Designing a minibinder against CheW

The binder covers a patch of strands and adjoining loops on the chemotaxis protein CheW from Acetobacteraceae, a surface that mixes nonpolar side chains with charged ones. The binder is helical and 91 residues long. All structures and binding outcomes here come from computation, and none from experiment.

Target sequence: MLFLLFHIGDDPYVLEAGCITEVLPLVRIKARPGPSGRIGVINHHGTPVPVIDLSELILGRPSRTQLSTRIALIRNEVAGGQPQWLGLVLEQATEALRLDPGRFASPGFTDGAASYLGPVLADQRGLIQWIHPAKLFSCAAGLAAMPEPVGSA

Starting binder: DLEEEIELNRIEFLLFLSDIRGLPDEEKRDIILELGFDEEEAELIIEESAGFESGNYHRPIRDRIFSRLEELVRNGEVSAEEFRRVRRRIR

Computed backbone of the complex, before any changes:
């Protein structure tokens, strides 16, 4: 199975290459105001596309602005509906890998706010963790749905 | 197998588009022609490489480019290794 390799901090992660429709350089991302400030926006097809920085999501700090930092546009086909797009800011996203999905094993912890974190595989690159793209769409929807703070009223 | 090789070349091509973004169009054209695309296809790929910056993205152009890429892979005229070699030269 083909994966895109990237990093969050010093740790390696992969996601399915088959869901990736574009790989962009790190372009300017407009921050969404309010409590959903973890969701950015880029222009795609003349349409705003939400963007999540995985380093920000997991480590609480933005991805480094290096040439190897890229935006992967992933697509989710929705039966009977319009396709959904999500941009992912990924550090060191320069390599595709062929890995056996059957060699990944559960890390033995429960789900929660980090349901997109999947099984792990011991590799020469370290302990690679599989991130599930479908769960990232659910995560993004949850962040976008957070209510704006009520003003002084 | 051949389907997996086509998928590998697709992801390598997407990474290639990201890598050439900062190059002058003449330099992009030379590299794209070296990979086995023709001149009309090279102009489409140059346009596609620039589209993300302007927010313009044309699915029919991308579909045409990927159809040609698949043909080149099936004919043995391009491989993922050649994309990786060219990408190392750019970086």
């Amino acid at each position: 199975m083909l994966f895109l390799l990237f990093h969050i901090g010093d740790d390696p992660y992969v996601l399915e290459a088959g869901c990736i429709t574009e790989v962009l350089p790190l372009v300017r991302i407009k921050a969404r105001p309010g409590p959903s400030g973890r969701i950015g926006v880029i222009n795609h097809h003349g349409t705003p596309v939400p963007v999540i920085d995985l380093s920000e999501l997991i480590l609480g700090r933005p991805s480094r602005t290096q040439l190897s930092t890229r935006i992967a546009l992933i697509r989710n086909e929705v039966a009977g509906g319009q396709p959904q797009w999500l941009g992912l800011v990924l550090e060191q996203a320069t390599e595709a890998l062929r890995l056996d999905p059957g060699r990944f094993a559960s890390p033995g912890f429960t789900d929660g706010a980090a349901s997109y974190l999947g099984p792990v595989l011991a590799d020469q690159r370290g302990l690679i963790q599989w991130i599930h793209p479908a769960k990232l769409f659910s995560c993004a929807a949850g962040l976008a749905a957070m209510p704006e703070p009520v003003g002084s009223a | 197998d051949l389907e997996e090789e086509i998928e590998l070349n697709r992801i390598e091509f997407l990474l290639f588009l990201s890598d050439i973004r900062g190059l002058p169009d003449e330099e992009k054209r030379d590299i794209i022609l070296e990979l086995g695309f023709d001149e009309e296809e090279a102009e489409l790929i140059i346009e596609e490489s620039a589209g993300f910056e302007s927010g313009n993205y044309h699915r029919p152009i991308r579909d045409r480019i990927f159809s040609r890429l698949e043909e080149l892979v099936r004919n043995g005229e391009v491989s993922a290794e050649e994309f990786r070699r060219v990408r190392r030269r750019i970086r």

At the start, the binder's first helix runs past target L2, L4, V23 and A96, with salt bridges to target R98 and R70. Binder F52 in the third helix and Y57 in the following loop reach target L24, P25, V27 and H45. Each round changes the binder and compares the result with the working design, the best so far.

Round 1. With I11L and S18V, predicted binding is much stronger. Binder S18 lay against target V23 and R70, and valine extends that contact to L24 and P25, plausibly a better match for this largely nonpolar spot. L11 keeps target A96 but leaves A17. Elsewhere, binder R10 loses its hydrogen bonds to the target backbone, and binder E48 no longer sits near the like-charged target E22. Neither change is tested alone, and both enter the working design.

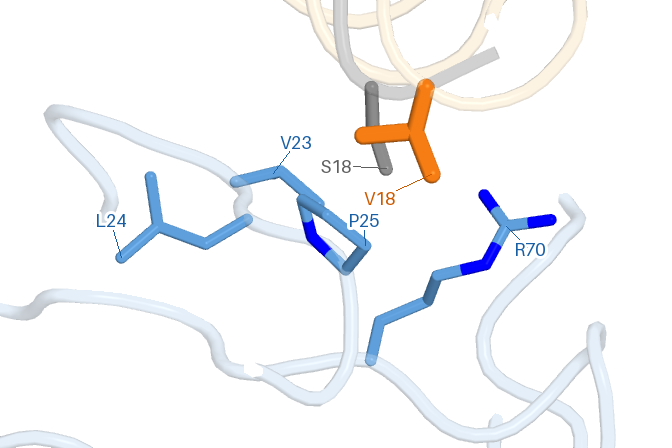
S18V beside target V23, L24, P25 and R70, with the old side chain gray, the new one orange and the target residues blue. Each close-up shows one of several predicted models, with close polar atoms joined by dashes; the text counts only contacts that most of the models share.

Round 2. The set E7R, R21F and Y57L is predicted to weaken binding greatly. The variant has no reliable docked position, so only the old contacts offer clues. Binder Y57 lay against target L24 and H45, with a backbone hydrogen bond to H45; R21 rested on target P25, and E7 grazed target L2. Losing the tyrosine ring, or adding positive charge near target R98, could be responsible. The working design stands.

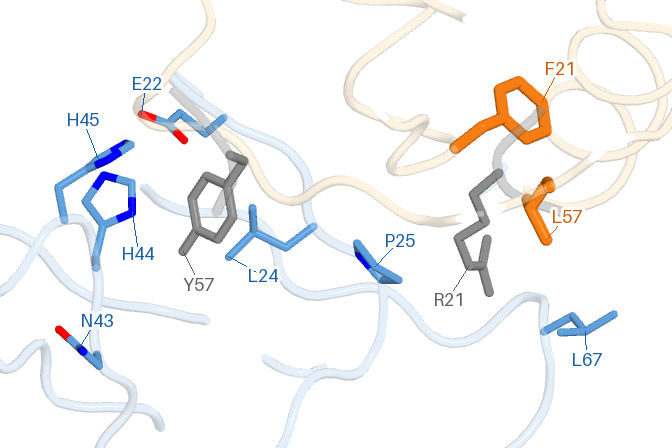
Y57L and R21F laid onto the earlier design's pose, near target L24, P25, H44 and H45.

Round 3. Computed binding goes up with L8E, F52L and R59L. Binder E8 still contacts target L2 and adds a salt bridge to R98, which binder E7 now also bridges, while E4 trades its bridge for a backbone hydrogen bond. L59 settles against target H45, which arginine only brushed. L52 keeps target P25 but gives up L24. The extra acid and the contact with H45 may both help. All three changes are carried forward.

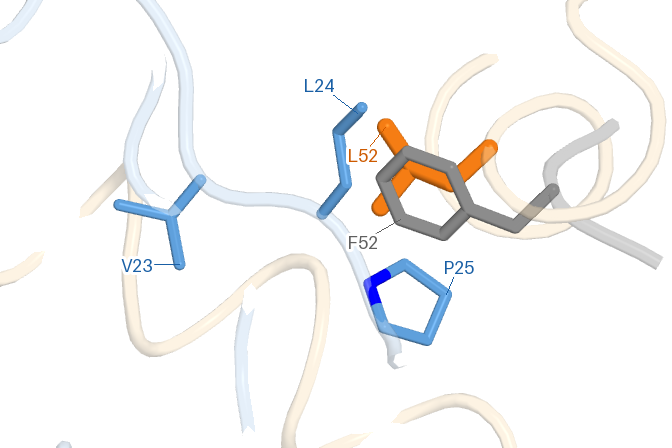
F52L beside target V23, L24 and P25.

Round 4. E4D and V18E together make predicted binding weaker. Binder D4 adds a salt bridge to target R98, but E18 retains only target P25 and R70 from valine's contacts, losing V23 and L24. A carboxylate probably suits that nonpolar spot poorly, even with an arginine nearby. Neither change is kept.

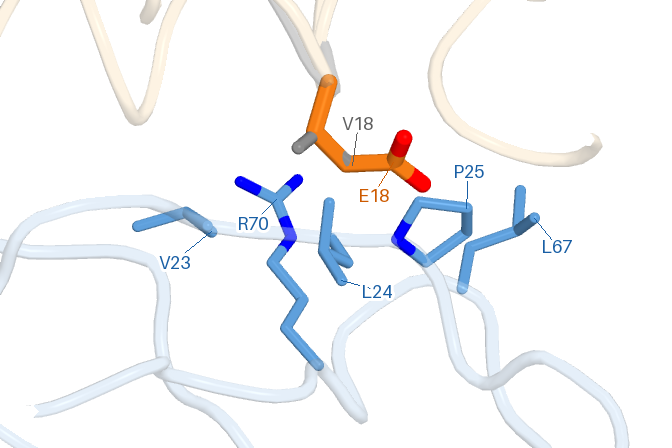
V18E among target V23, L24, P25, L67 and R70.

Round 5. After E4D, R21Y and D30R, computed binding is about the same. Binder D4 meets target R98 as glutamate did, and Y21 takes over arginine's place against target P25. Position 30, in the second helix, has no lasting target contact with either charge. The interface is little altered, and the working design stays.

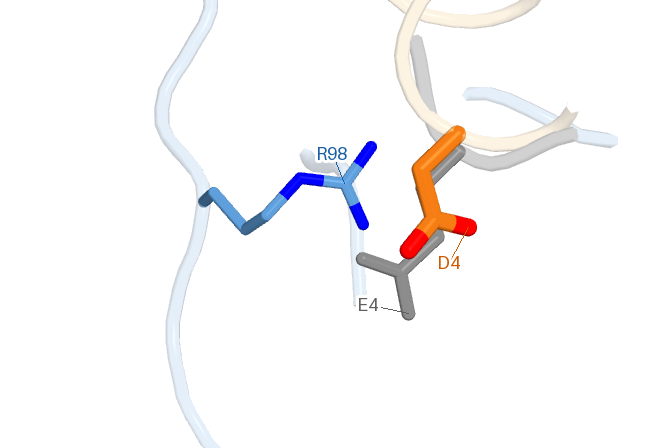
E4D next to target R98.

Round 6. E8Q, V18A and D19Q send computed binding down. Binder Q8 stays against target L2 but loses the salt bridge to R98, and Q19 only skims target R70, which aspartate had bridged. A18 keeps target V23 and R70 but falls short of L24 and P25. Lost charge pairing and lost nonpolar contact are both plausible causes. The variant is dropped.

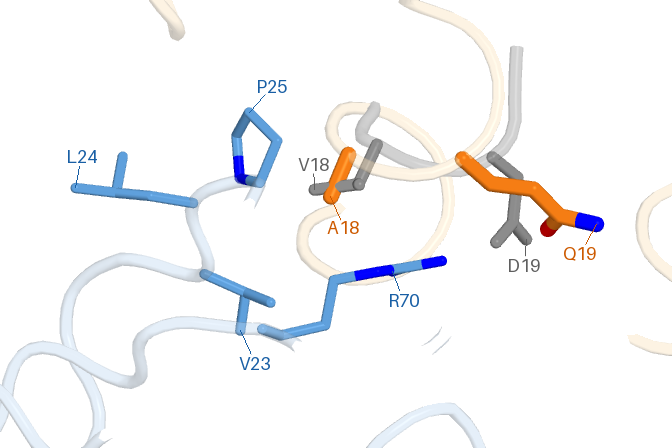
V18A and D19Q near target V23, L24, P25 and R70.

Round 7. Predicted binding is weaker with E8L, L11I and L59R, each a return to the starting residue. Binder L8 keeps target L2 but cannot bridge to R98; E7 loses its bridge too, although E4 regains one. I11 stays on target A96 and exchanges L2 for A17. R59 hydrogen-bonds to target H44 in place of leucine's contact with H45. The cost cannot be assigned to one reversal, and none is adopted.

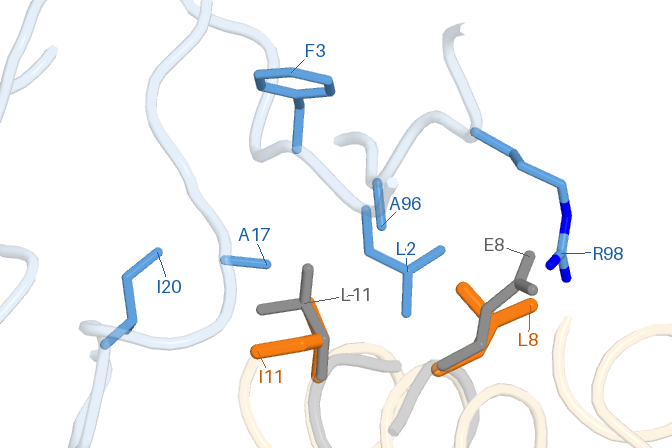
L11I and E8L near target L2, A17, A96 and R98.

Round 8. The pair E4D and R62L leaves predicted binding essentially unchanged. Binder D4 gains a salt bridge to target R98, while the fourth helix loses R62's bridge to target E22, and L62 finds no steady partner. Binder Y57 picks up a hydrogen bond to E22. These gains and losses may cancel. The working design is retained.

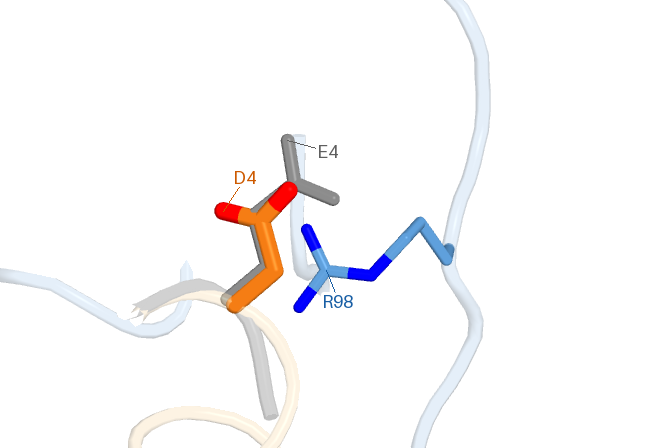
E4D beside target R98.

Round 9. With R10F, L14V and L59M, computed binding goes down sharply. No dependable pose emerges for this variant. Previously, binder L14 lay on target V23, L59 on target H45, and R10 just reached target T21. The shorter, β-branched valine might fit V23 less well and is less favorable in a helix, but the cause is uncertain. All three changes are discarded.

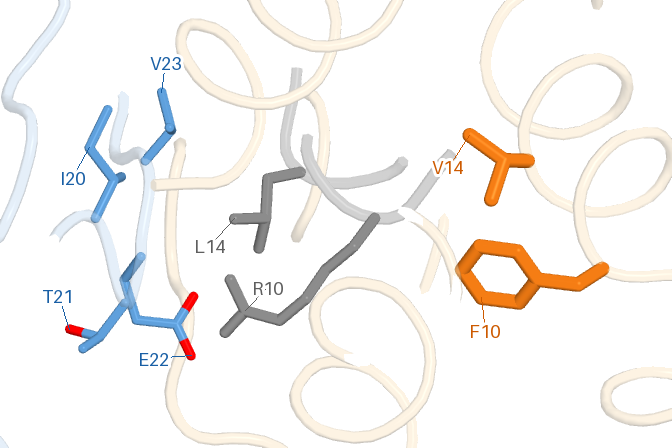
L14V and R10F laid onto the earlier design's pose, beside target I20, T21, E22 and V23.

Round 10. Combining E8L, L14D and L59R is predicted to weaken binding greatly. Binder D14 still touches target V23 and hydrogen-bonds to its backbone, but it puts a charge where leucine offered a nonpolar surface, close to the acidic target E22. Binder positions 7 and 8 again lose their bridges to target R98, and R59 lies against target H45. Round 7 shares E8L and L59R and loses less, which suggests that L14D costs more than L11I. The working design stands.

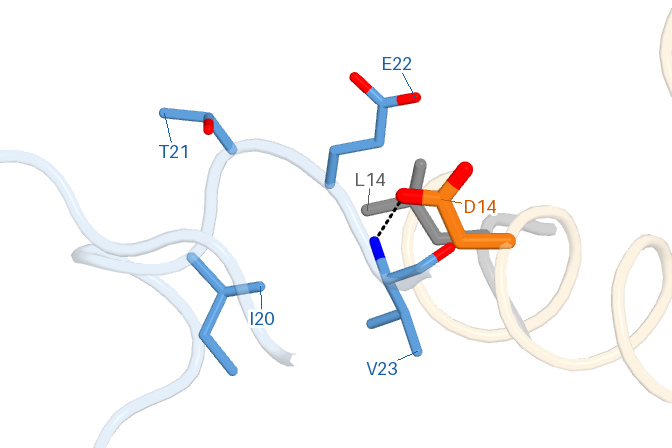
L14D alongside target I20, T21, E22 and V23.

Round 11. E8A, L14I and L15Q make predicted binding much weaker. Binder L15 was nestled among target L4, V23, T94 and E95. Glutamine leaves L4 and E95 and hydrogen-bonds to target R70 and the A93 backbone, perhaps a poor trade for nonpolar burial. I14 keeps target V23 and adds E22. A8 hardly reaches target L2 or R98, and binder E7 loses its hold on both. Nothing is carried forward.

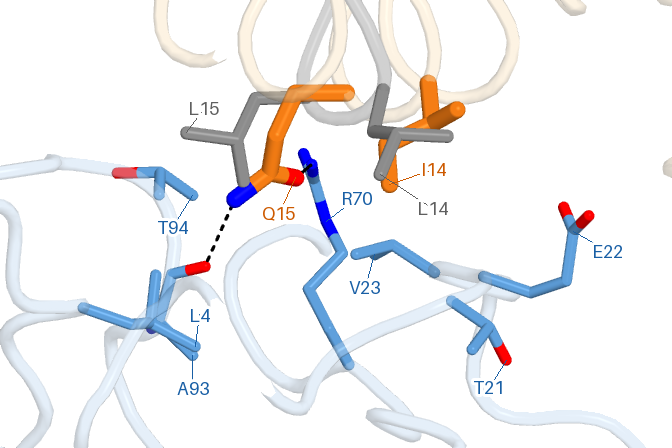
L15Q and L14I among target L4, E22, V23, R70, A93 and T94.

Round 12. Computed binding goes far down with L15I, V18I and L59F. Binder I15 only brushes target L4, R70, T94 and A96, and loses leucine's contact with V23. I18 keeps valine's partners, while F59 spreads from target H45 to E22 and H44. The clearest loss is at position 15, suggesting that side-chain shape matters there as well as hydrophobicity. The variant is set aside.

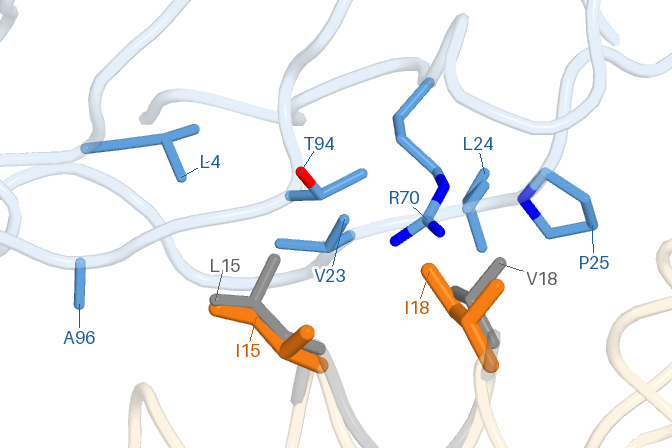
L15I and V18I against target L4, V23, L24, P25, R70 and T94.

Round 13. With E53G and R62L, computed binding holds about level. Binder E53 only grazed target P25 and V27, and glycine is similarly marginal near L24, V27 and N43. L62 replaces the salt bridge to target E22 with simple contact. As in round 8, that bridge appears dispensable. The working design does not change.

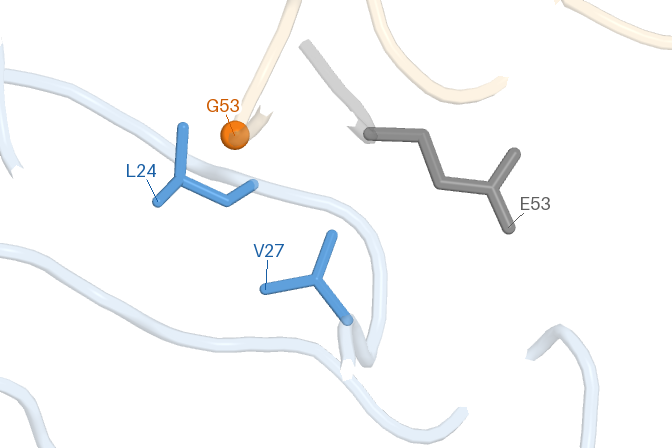
E53G near target L24 and V27, with the old binder laid onto the new pose.

Round 14. E4D, R21Q and N56D make no real difference to predicted binding. Binder D4 preserves the backbone hydrogen bond and contact with target R98, and Q21 rests on target P25 as arginine did. Loop position 56 has no steady target partner before or after. Position 21 seems to accept varied side chains, but none of these changes is kept.

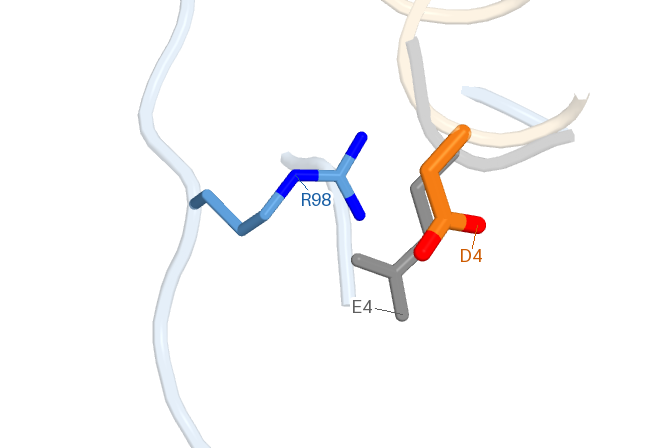
E4D with target R98.

Round 15. The changes E12Q, L15W and L59M are predicted to weaken binding. Binder W15 keeps leucine's partners, adds target A93 and A96, and hydrogen-bonds to the A93 backbone. However, binder L11 loses target L2 and A96, so the large ring may be displacing its neighbor. M59 only grazes target E22 and H45, and Q12 loses glutamate's faint contact with target A96. The working design remains.

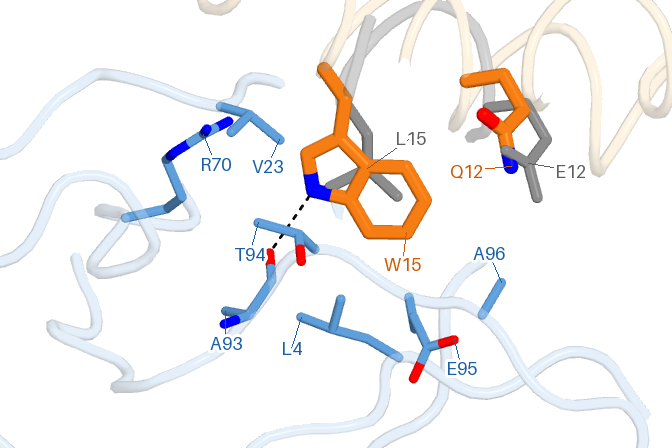
L15W and E12Q near target L4, V23, A93, T94, E95 and A96.

Round 16. Predicted binding is stronger with E4D, E12Q and R62L. Binder D4 gains a salt bridge to target R98 as E8 loses its own. R62's bridge to target E22 disappears, while binder Y57 hydrogen-bonds to E22 and L59 leans against it. Binder L15 adds a backbone hydrogen bond to target R70. The variant differs from round 8 only by E12Q, which points to that change in this background, yet either residue merely skims target A96, so its own contacts do not explain the gain. All three changes join the working design.

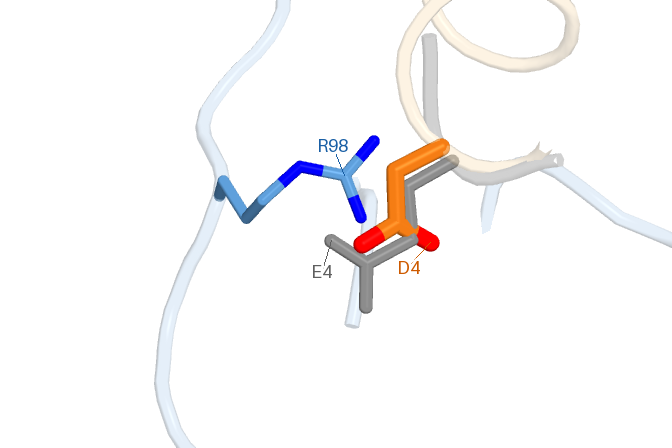
E4D alongside target R98.

Round 17. E7D, E8Y and D19W bring computed binding down steeply. The variant cannot be placed on the target with confidence. Binder E7 and E8 had both contacted target L2, with E7 bridging to R98, and D19 had bridged to target R70. Shortening one acid and replacing the others with bulky rings may disrupt both ends of the helix's contact surface. The changes are not kept.

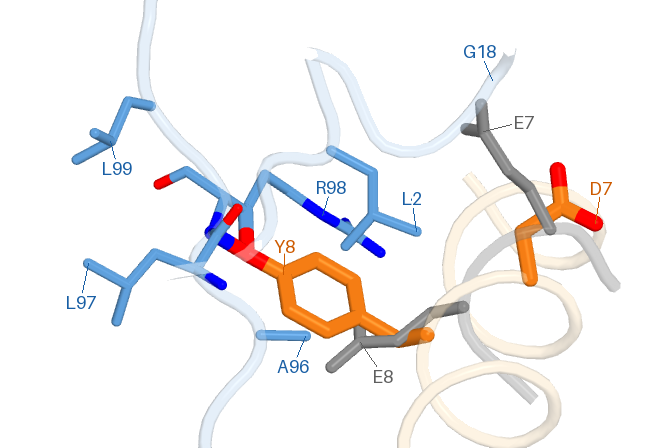
E8Y and E7D near target L2, A96, L97 and R98.

The best design overall is that of round 16, carrying E4D, L8E, I11L, E12Q, S18V, F52L, R59L and R62L. Its modelled interface is confident, and its predicted binding is much stronger than that of the starting design.

Final binder: DLEDEIEENRLQFLLFLVDIRGLPDEEKRDIILELGFDEEEAELIIEESAGLESGNYHLPILDRIFSRLEELVRNGEVSAEEFRRVRRRIR

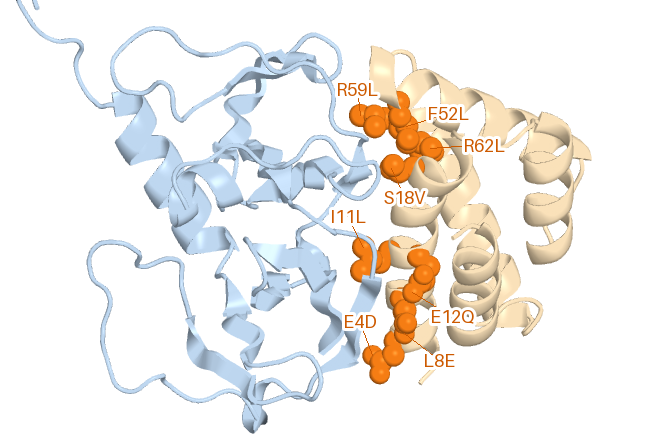
The whole final complex, with the target pale blue, the binder pale orange and the side chains that differ from the start as orange spheres.

For this target, the predictions favor a helix with a nonpolar center and acidic ends. Binder L11 covers target L2 and A96, L14 and L15 flank target V23, and V18 spans target V23, L24 and P25. Acids at binder positions 4 and 7 pair with target R98, with E8 nearby on L2, while binder D19 pairs with target R70. A second patch uses binder L52 on target P25, and Y57 and L59 around target E22 and H45. Binder positions 21, 30, 53, 56 and 62 look more tolerant.

Since changes always come in groups, the cautions are inferences. The predictions favor keeping leucine at binder positions 14 and 15 over polar, β-branched or, at 15, bulkier replacements. They also favor avoiding a charged or undersized side chain at 18, and preserving Y57 and the acids that face the target's arginines.